Biochemist: The target is a PE domain-containing protein from Actinomycetes: MSQPMEDRTMTANQARTEFVATCNEIIEIELVLGFLDQAITNSLNTAEPVVALSNDKVAMHASNAFWQLLDLYREASNRCLDLYAARDYAHAVIVSASAGQSSTDTYVSNPTERITQ

The starting design is a 92-residue minibinder: SLERLLKILELLADELEESIDELDVDDLEIMFDRLNDTAEWLEETIDRHELLNERYGGDPDIEDMIEKAERLYDRVEEVIELLREEIERRRQ

Modelled complex:
Amino acid sequence: MSQPMEDRTMTANQARTEFVATCNEIIEIELVLGFLDQAITNSLNTAEPVVALSNDKVAMHASNAFWQLLDLYREASNRCLDLYAARDYAHAVIVSASAGQSSTDTYVSNPTERITQ
Amino acid sequence: SLERLLKILELLADELEESIDELDVDDLEIMFDRLNDTAEWLEETIDRHELLNERYGGDPDIEDMIEKAERLYDRVEEVIELLREEIERRRQ
């Protein structure tokens, strides 16, 4: 009876699910970034000879752990930015759907919510 | 924090510039590749933050991060060019 939407990126229900999943993944990736940030800092601070060696011709190579950690950080950072964009997109779909249906539902819901309170 | 990472990368770019004469050509080429990867990552990071900033209608924290990333990008590009010139000089 109702026409299925064939050309849509995301339904409002999909957007709510994706918003929650994306927010949860953001929490995890931000924790990973924090761990990597600390690991990078530790590789420079506790390896003060490594930092001093970075002025040495060999030190830039000998700090291979630093560059590996930096590559991981860059990848996690890029993923985090992708997640922020996905979260914002899902949120925009939710808001748009709520505004469209919410003028009808809010009209009815506002009296109902106040009555139940 | 991205801000702290940008600062660390700035310090490394400065140290690399000071060390150009002390590095052999193999090391210069490795650092050239690493800095080019860094510049590409910075450009991507700036573009993505600019998109986020547009969605939020101008967020001071995002704008501050963009400015710091752009300054580092310009600095990294300077050092990349110095490396390129020195590598070419040694090949001659």

How does it sit?

Structural biologist: The structures and binding effects are all computed, not measured, and may be mistaken. Two binder helices lie against a mostly helical surface. On helix 1, R4 pairs with target D37, while L5, I8 and L12 cover target L44, F66, L70 and Y73. On helix 2, R34 meets target W67 and D71, W41 rests against target R74, and R48 and H49 reach target L81.

Biochemist: What happens with R34F and T38E, both on helix 2?

Structural biologist: This mutant is expected to be a weaker binder, so the start remains the running best. Phenylalanine cannot reproduce R34's salt bridge to target D71, and glutamate replaces a threonine that hydrogen-bonds to target R74. The mutant cannot be placed reliably, and neither substitution can be blamed alone.

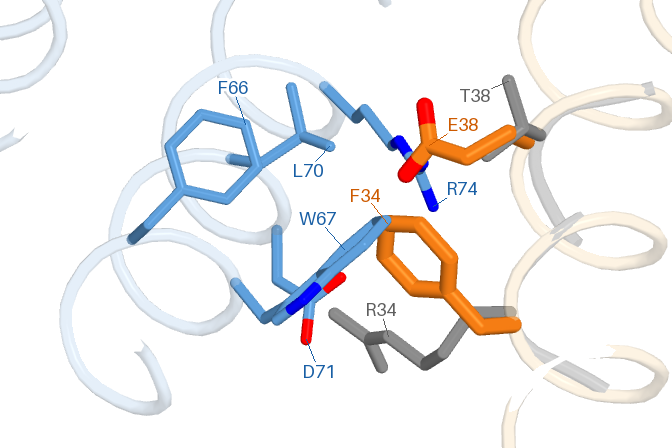
R34F and T38E overlaid on the earlier pose near target W67, D71 and R74, with old side chains gray, new ones orange and target residues blue. Each close-up shows one of several predicted models, with close polar atoms joined by dashes; the text follows the consensus of the predictions, so the two can differ.

Biochemist: And R48G, farther along that helix?

Structural biologist: It is predicted to be highly advantageous and becomes the running best. The salt bridge to target D82 disappears, and glycine only grazes target L81 and I115. However, the binder shifts, bringing its W41 against target Y73 and S77 and letting its E44 hydrogen-bond to target N78. Removing the long side chain may allow this seating.

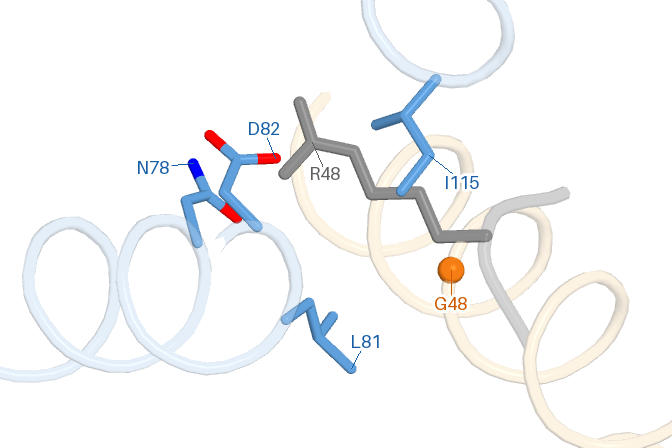
R48G beside target N78, L81 and D82.

Biochemist: With glycine kept, what does R34I do?

Structural biologist: A much weaker binder is expected. Arginine lies against target W67, whereas the isoleucine mutant has no dependable placement. A short, branched side chain may fit that broad ring poorly.

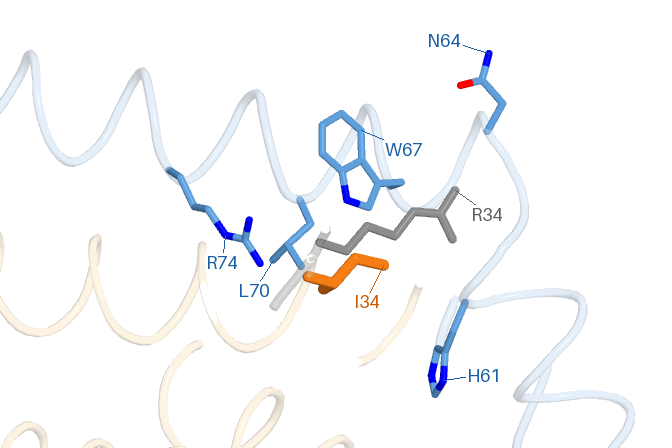
R34I near target N64 and W67.

Biochemist: How about H49L on helix 2?

Structural biologist: That is predicted to be very damaging. Histidine contacts target L81, but leucine merely brushes target I115. The binder shifts, with its S1 and M65 reaching Q117 and T116 at the target's end, which apparently does not compensate.

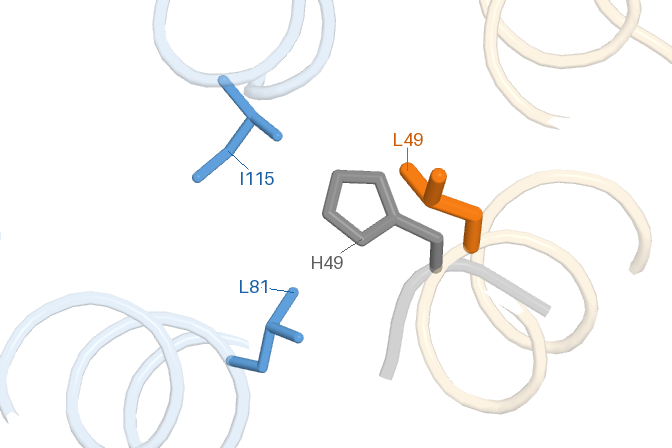
H49L with target L81 and I115.

Biochemist: What if L35M accompanies G48R on helix 2?

Structural biologist: Together they are predicted to be damaging. Methionine skims target W67, where leucine has no consistent partner. Arginine recovers its salt bridge to target D82 and hydrogen-bonds to target N78, but the binder moves and loses the contacts its W41 and E44 gain with glycine. That exchange may be costly here, though L35M could contribute.

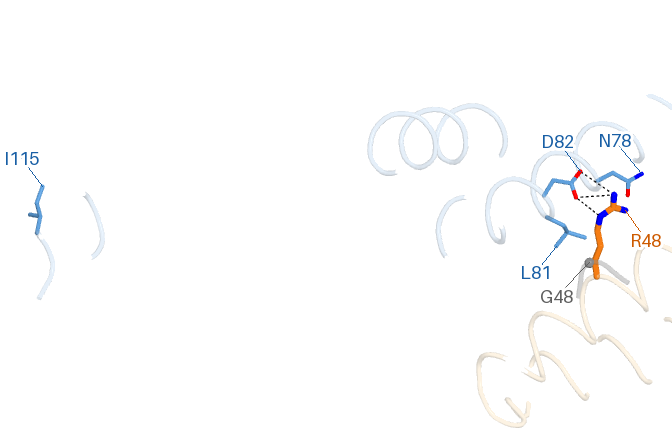
G48R near target N78, L81 and D82.

Biochemist: And L16V on helix 1 together with H49L?

Structural biologist: This mutant is expected to be a far weaker binder. Neither residue at binder position 16 steadily touches the target. Position 49 again loses target L81, and the binder again shifts to contact the target's end. Given its effect alone, H49L could account for this.

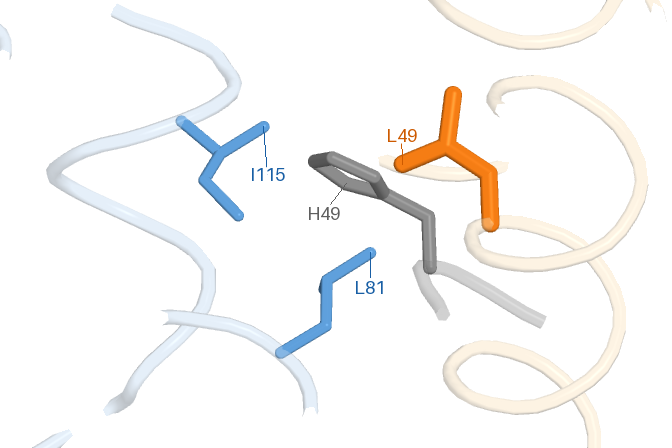
H49L alongside target L81 and I115.

Biochemist: What does L12A do on helix 1?

Structural biologist: The substitution is predicted to be damaging. Leucine lightly touches target V58 and F66, and alanine keeps neither contact. Even modest hydrophobic coverage seems useful there.

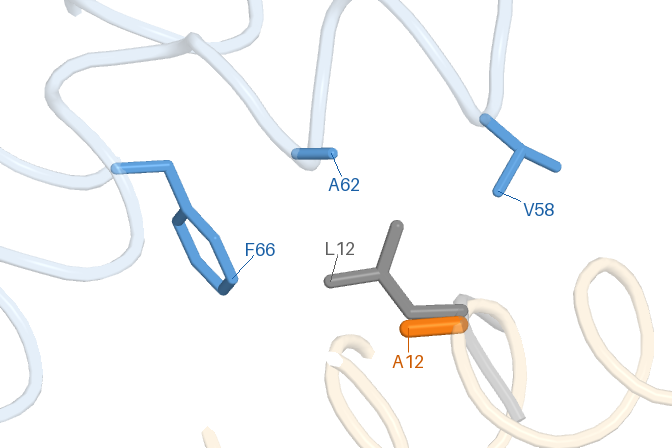
L12A near target V58, A62 and F66.

Biochemist: And L5M, near the beginning of that helix?

Structural biologist: It is expected to give a stronger binder, and joins R48G in the running best. Methionine keeps leucine's contacts with target I40 and Y73 while trading target L70 for D37. The backbone of binder L2 also gains a hydrogen bond to target Y73. A flexible, unbranched side chain may follow this surface better.

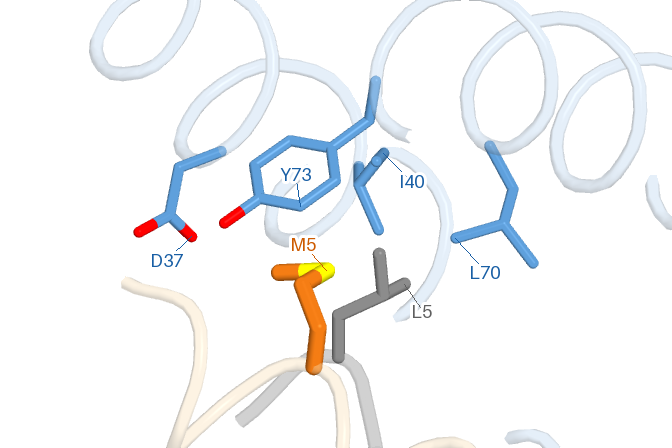
L5M among target D37, I40, L70 and Y73.

Biochemist: How does R34M fare on that background?

Structural biologist: It is predicted to be severely damaging. Methionine still lies against target W67, but lacks the hydrogen bond arginine now makes to target N64. Binder R4 and L9 gain contacts, while L2 loses its hydrogen bond. This suggests that arginine's charged tip matters as well as its length.

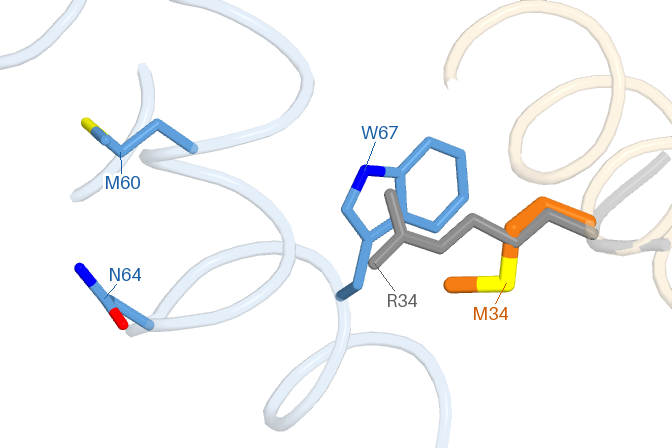
R34M beside target N64 and W67.

Biochemist: What about W41Y with R55M, both on helix 2?

Structural biologist: The pair is expected to make a much weaker binder. Tryptophan rests against target R74 and S77 and hydrogen-bonds to target N78. Binder R55 forms a salt bridge with target D88, which methionine cannot do. The mutant's placement is too uncertain to describe new contacts.

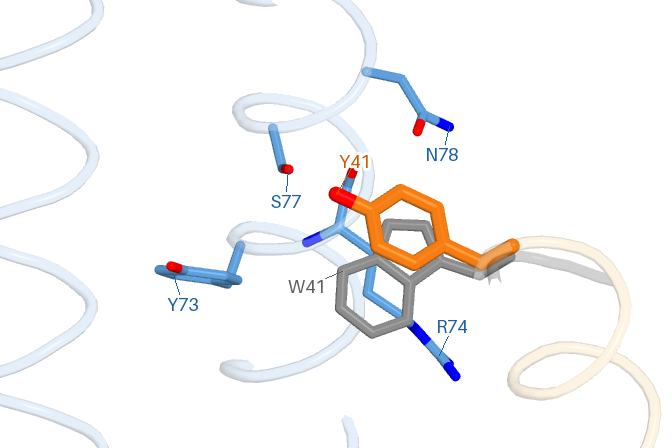
W41Y overlaid on the earlier pose near target R74, S77 and N78.

Biochemist: And W41Y alone?

Structural biologist: That is also predicted to be very damaging, even with binder R55 intact. No trustworthy pose emerges. Tyrosine is aromatic, but probably cannot match both tryptophan's broad face and the position of its hydrogen-bond donor.

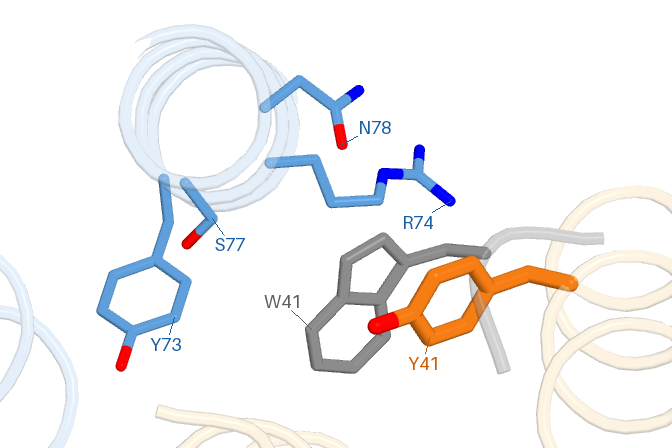
W41Y with target Y73, R74, S77 and N78.

Biochemist: What does W41Q give?

Structural biologist: A far weaker binder is expected, with its position unresolved. Glutamine could in principle hydrogen-bond to target N78, but has no ring to lay against target R74.

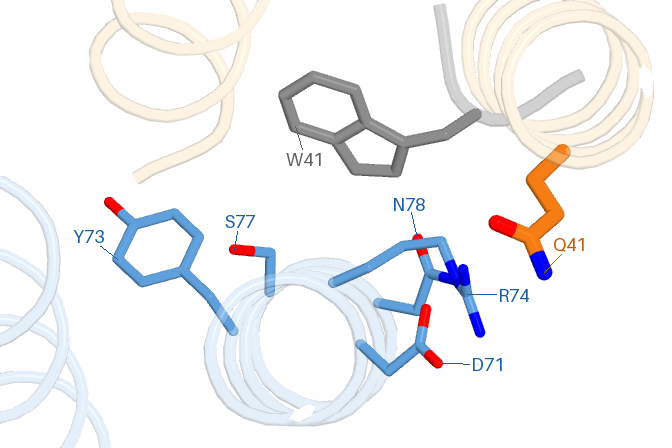
W41Q near target R74, S77 and N78.

Biochemist: And W41N?

Structural biologist: It too is predicted to be highly damaging, and its contacts are uncertain. Asparagine offers the same amide with less reach, so a polar group alone seems insufficient. The running best keeps tryptophan.

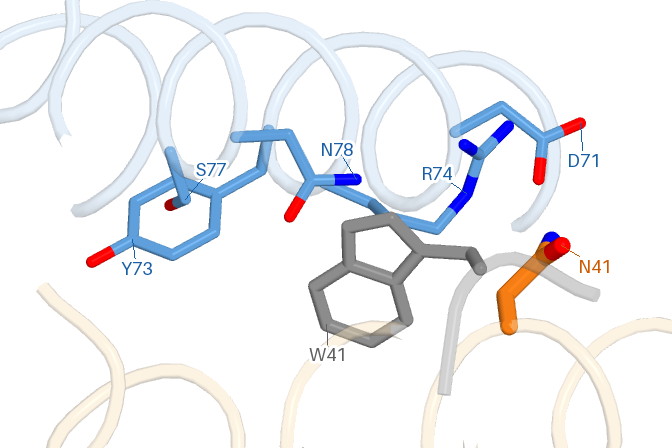
W41N near target R74, S77 and N78.

Biochemist: How about R34V?

Structural biologist: This mutant is expected to be a much weaker binder. Valine loses the hydrogen bond to target N64 and only grazes target W67 and R74. As the binder shifts, its L9 gains target L70 but its I8 leaves target F66. Hydrophobic replacements apparently cannot do arginine's job.

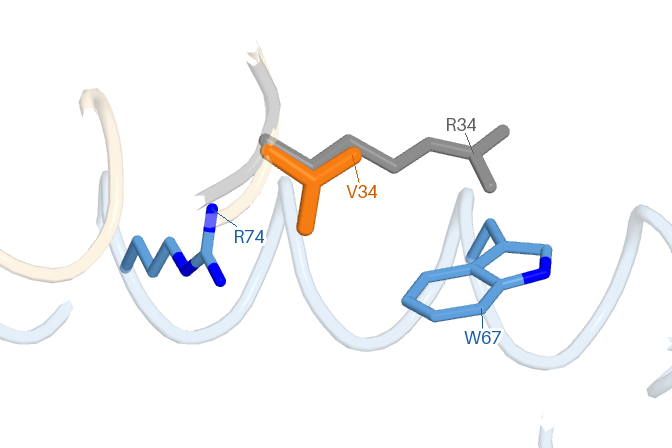
R34V near target W67 and R74, with the old binder overlaid on the new pose.

Biochemist: What happens with L9H on helix 1 plus G48R?

Structural biologist: The combination is predicted to be advantageous and becomes the running best. Histidine brushes target L70, as leucine does, and also target R74. Arginine lies along target N78, L81 and D82, restoring the salt bridge. The binder shifts: its S1 and R4 gain hydrogen bonds to target Y73 and T41, and its L52 meets target A85, while its I8, W41 and R55 give up some contact. Neither substitution can take sole credit, and arginine's value here seems to depend on the surrounding sequence.

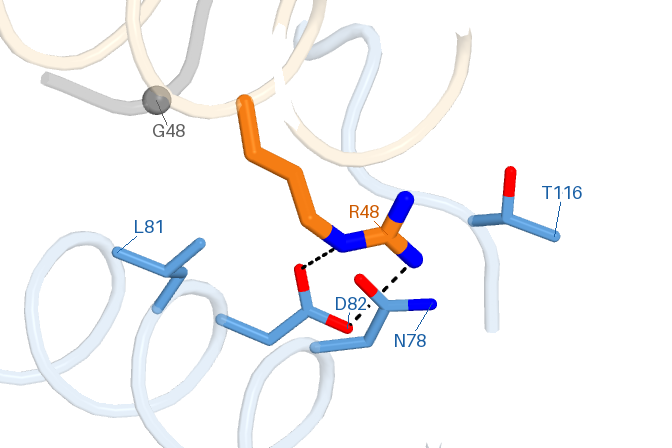
G48R beside target N78, L81 and D82.

Biochemist: With those carried forward, what does L12G do?

Structural biologist: It is predicted to be severely damaging. Leucine now nestles against target H61, F66 and W67. Glycine makes no lasting contact, and the binder adopts a different pose. As with alanine, lost hydrophobic coverage is a likely cause, and glycine may also loosen the helix.

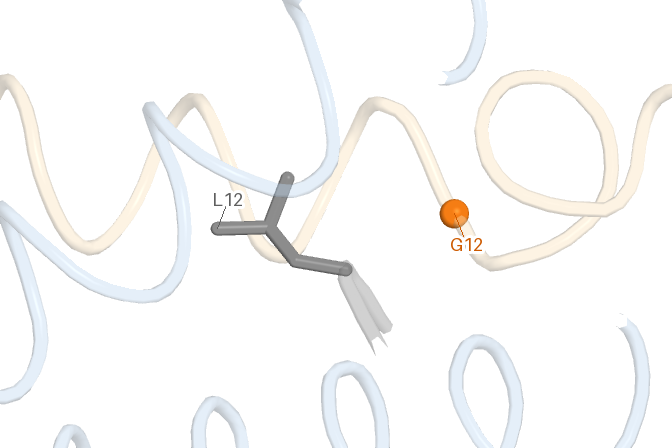
L12G with the old binder overlaid on the new pose and no target residue close enough to draw.

Biochemist: And M31I on helix 2?

Structural biologist: A far weaker binder is expected. Methionine spans target A62 and W67, whereas isoleucine keeps only A62 and the binder moves. The shorter, branched side chain probably cannot reach the ring.

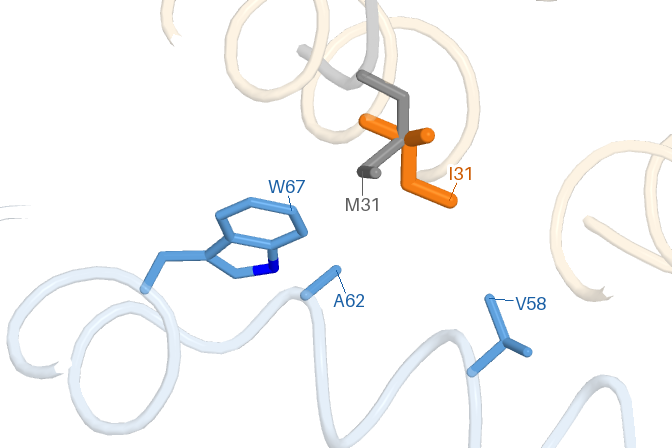
M31I near target V58, A62 and W67.

Biochemist: Which design is best overall?

Structural biologist: The one carrying L5M and L9H, with position 48 back to its starting arginine: SLERMLKIHELLADELEESIDELDVDDLEIMFDRLNDTAEWLEETIDRHELLNERYGGDPDIEDMIEKAERLYDRVEEVIELLREEIERRRQ

It is expected to be a much stronger binder than the start, and its interface is predicted with confidence.

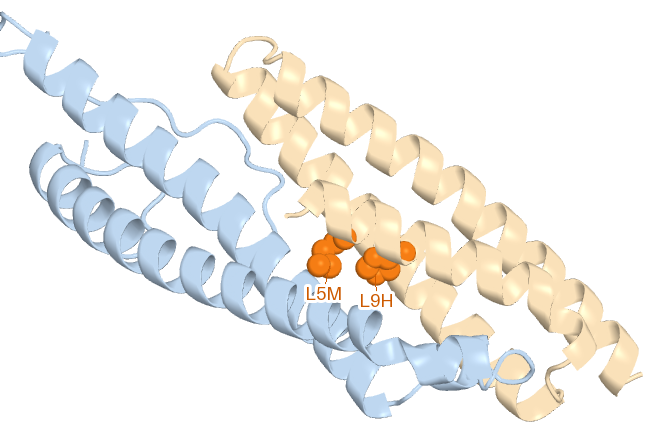
The final complex, with the target pale blue, the binder pale orange and side chains differing from the start as orange spheres.

Biochemist: So what does this target want from a binder?

Structural biologist: On binder helix 1, the predictions favor flexible methionine at 5 against target I40 and Y73, and leucine at 12 against the aromatic patch around target F66. On helix 2, they favor methionine at 31 and arginine at 34 around target W67, with the arginine also bonding to target N64. They also favor tryptophan at 41 against target R74 and histidine at 49 against target L81.

Binder position 48 depends on context: glycine is preferred in the starting sequence, while arginine does well alongside M5 and H9. The predictions argue against shrinking 12 or 41, putting isoleucine at 31 or leucine at 49, and making 34 purely hydrophobic.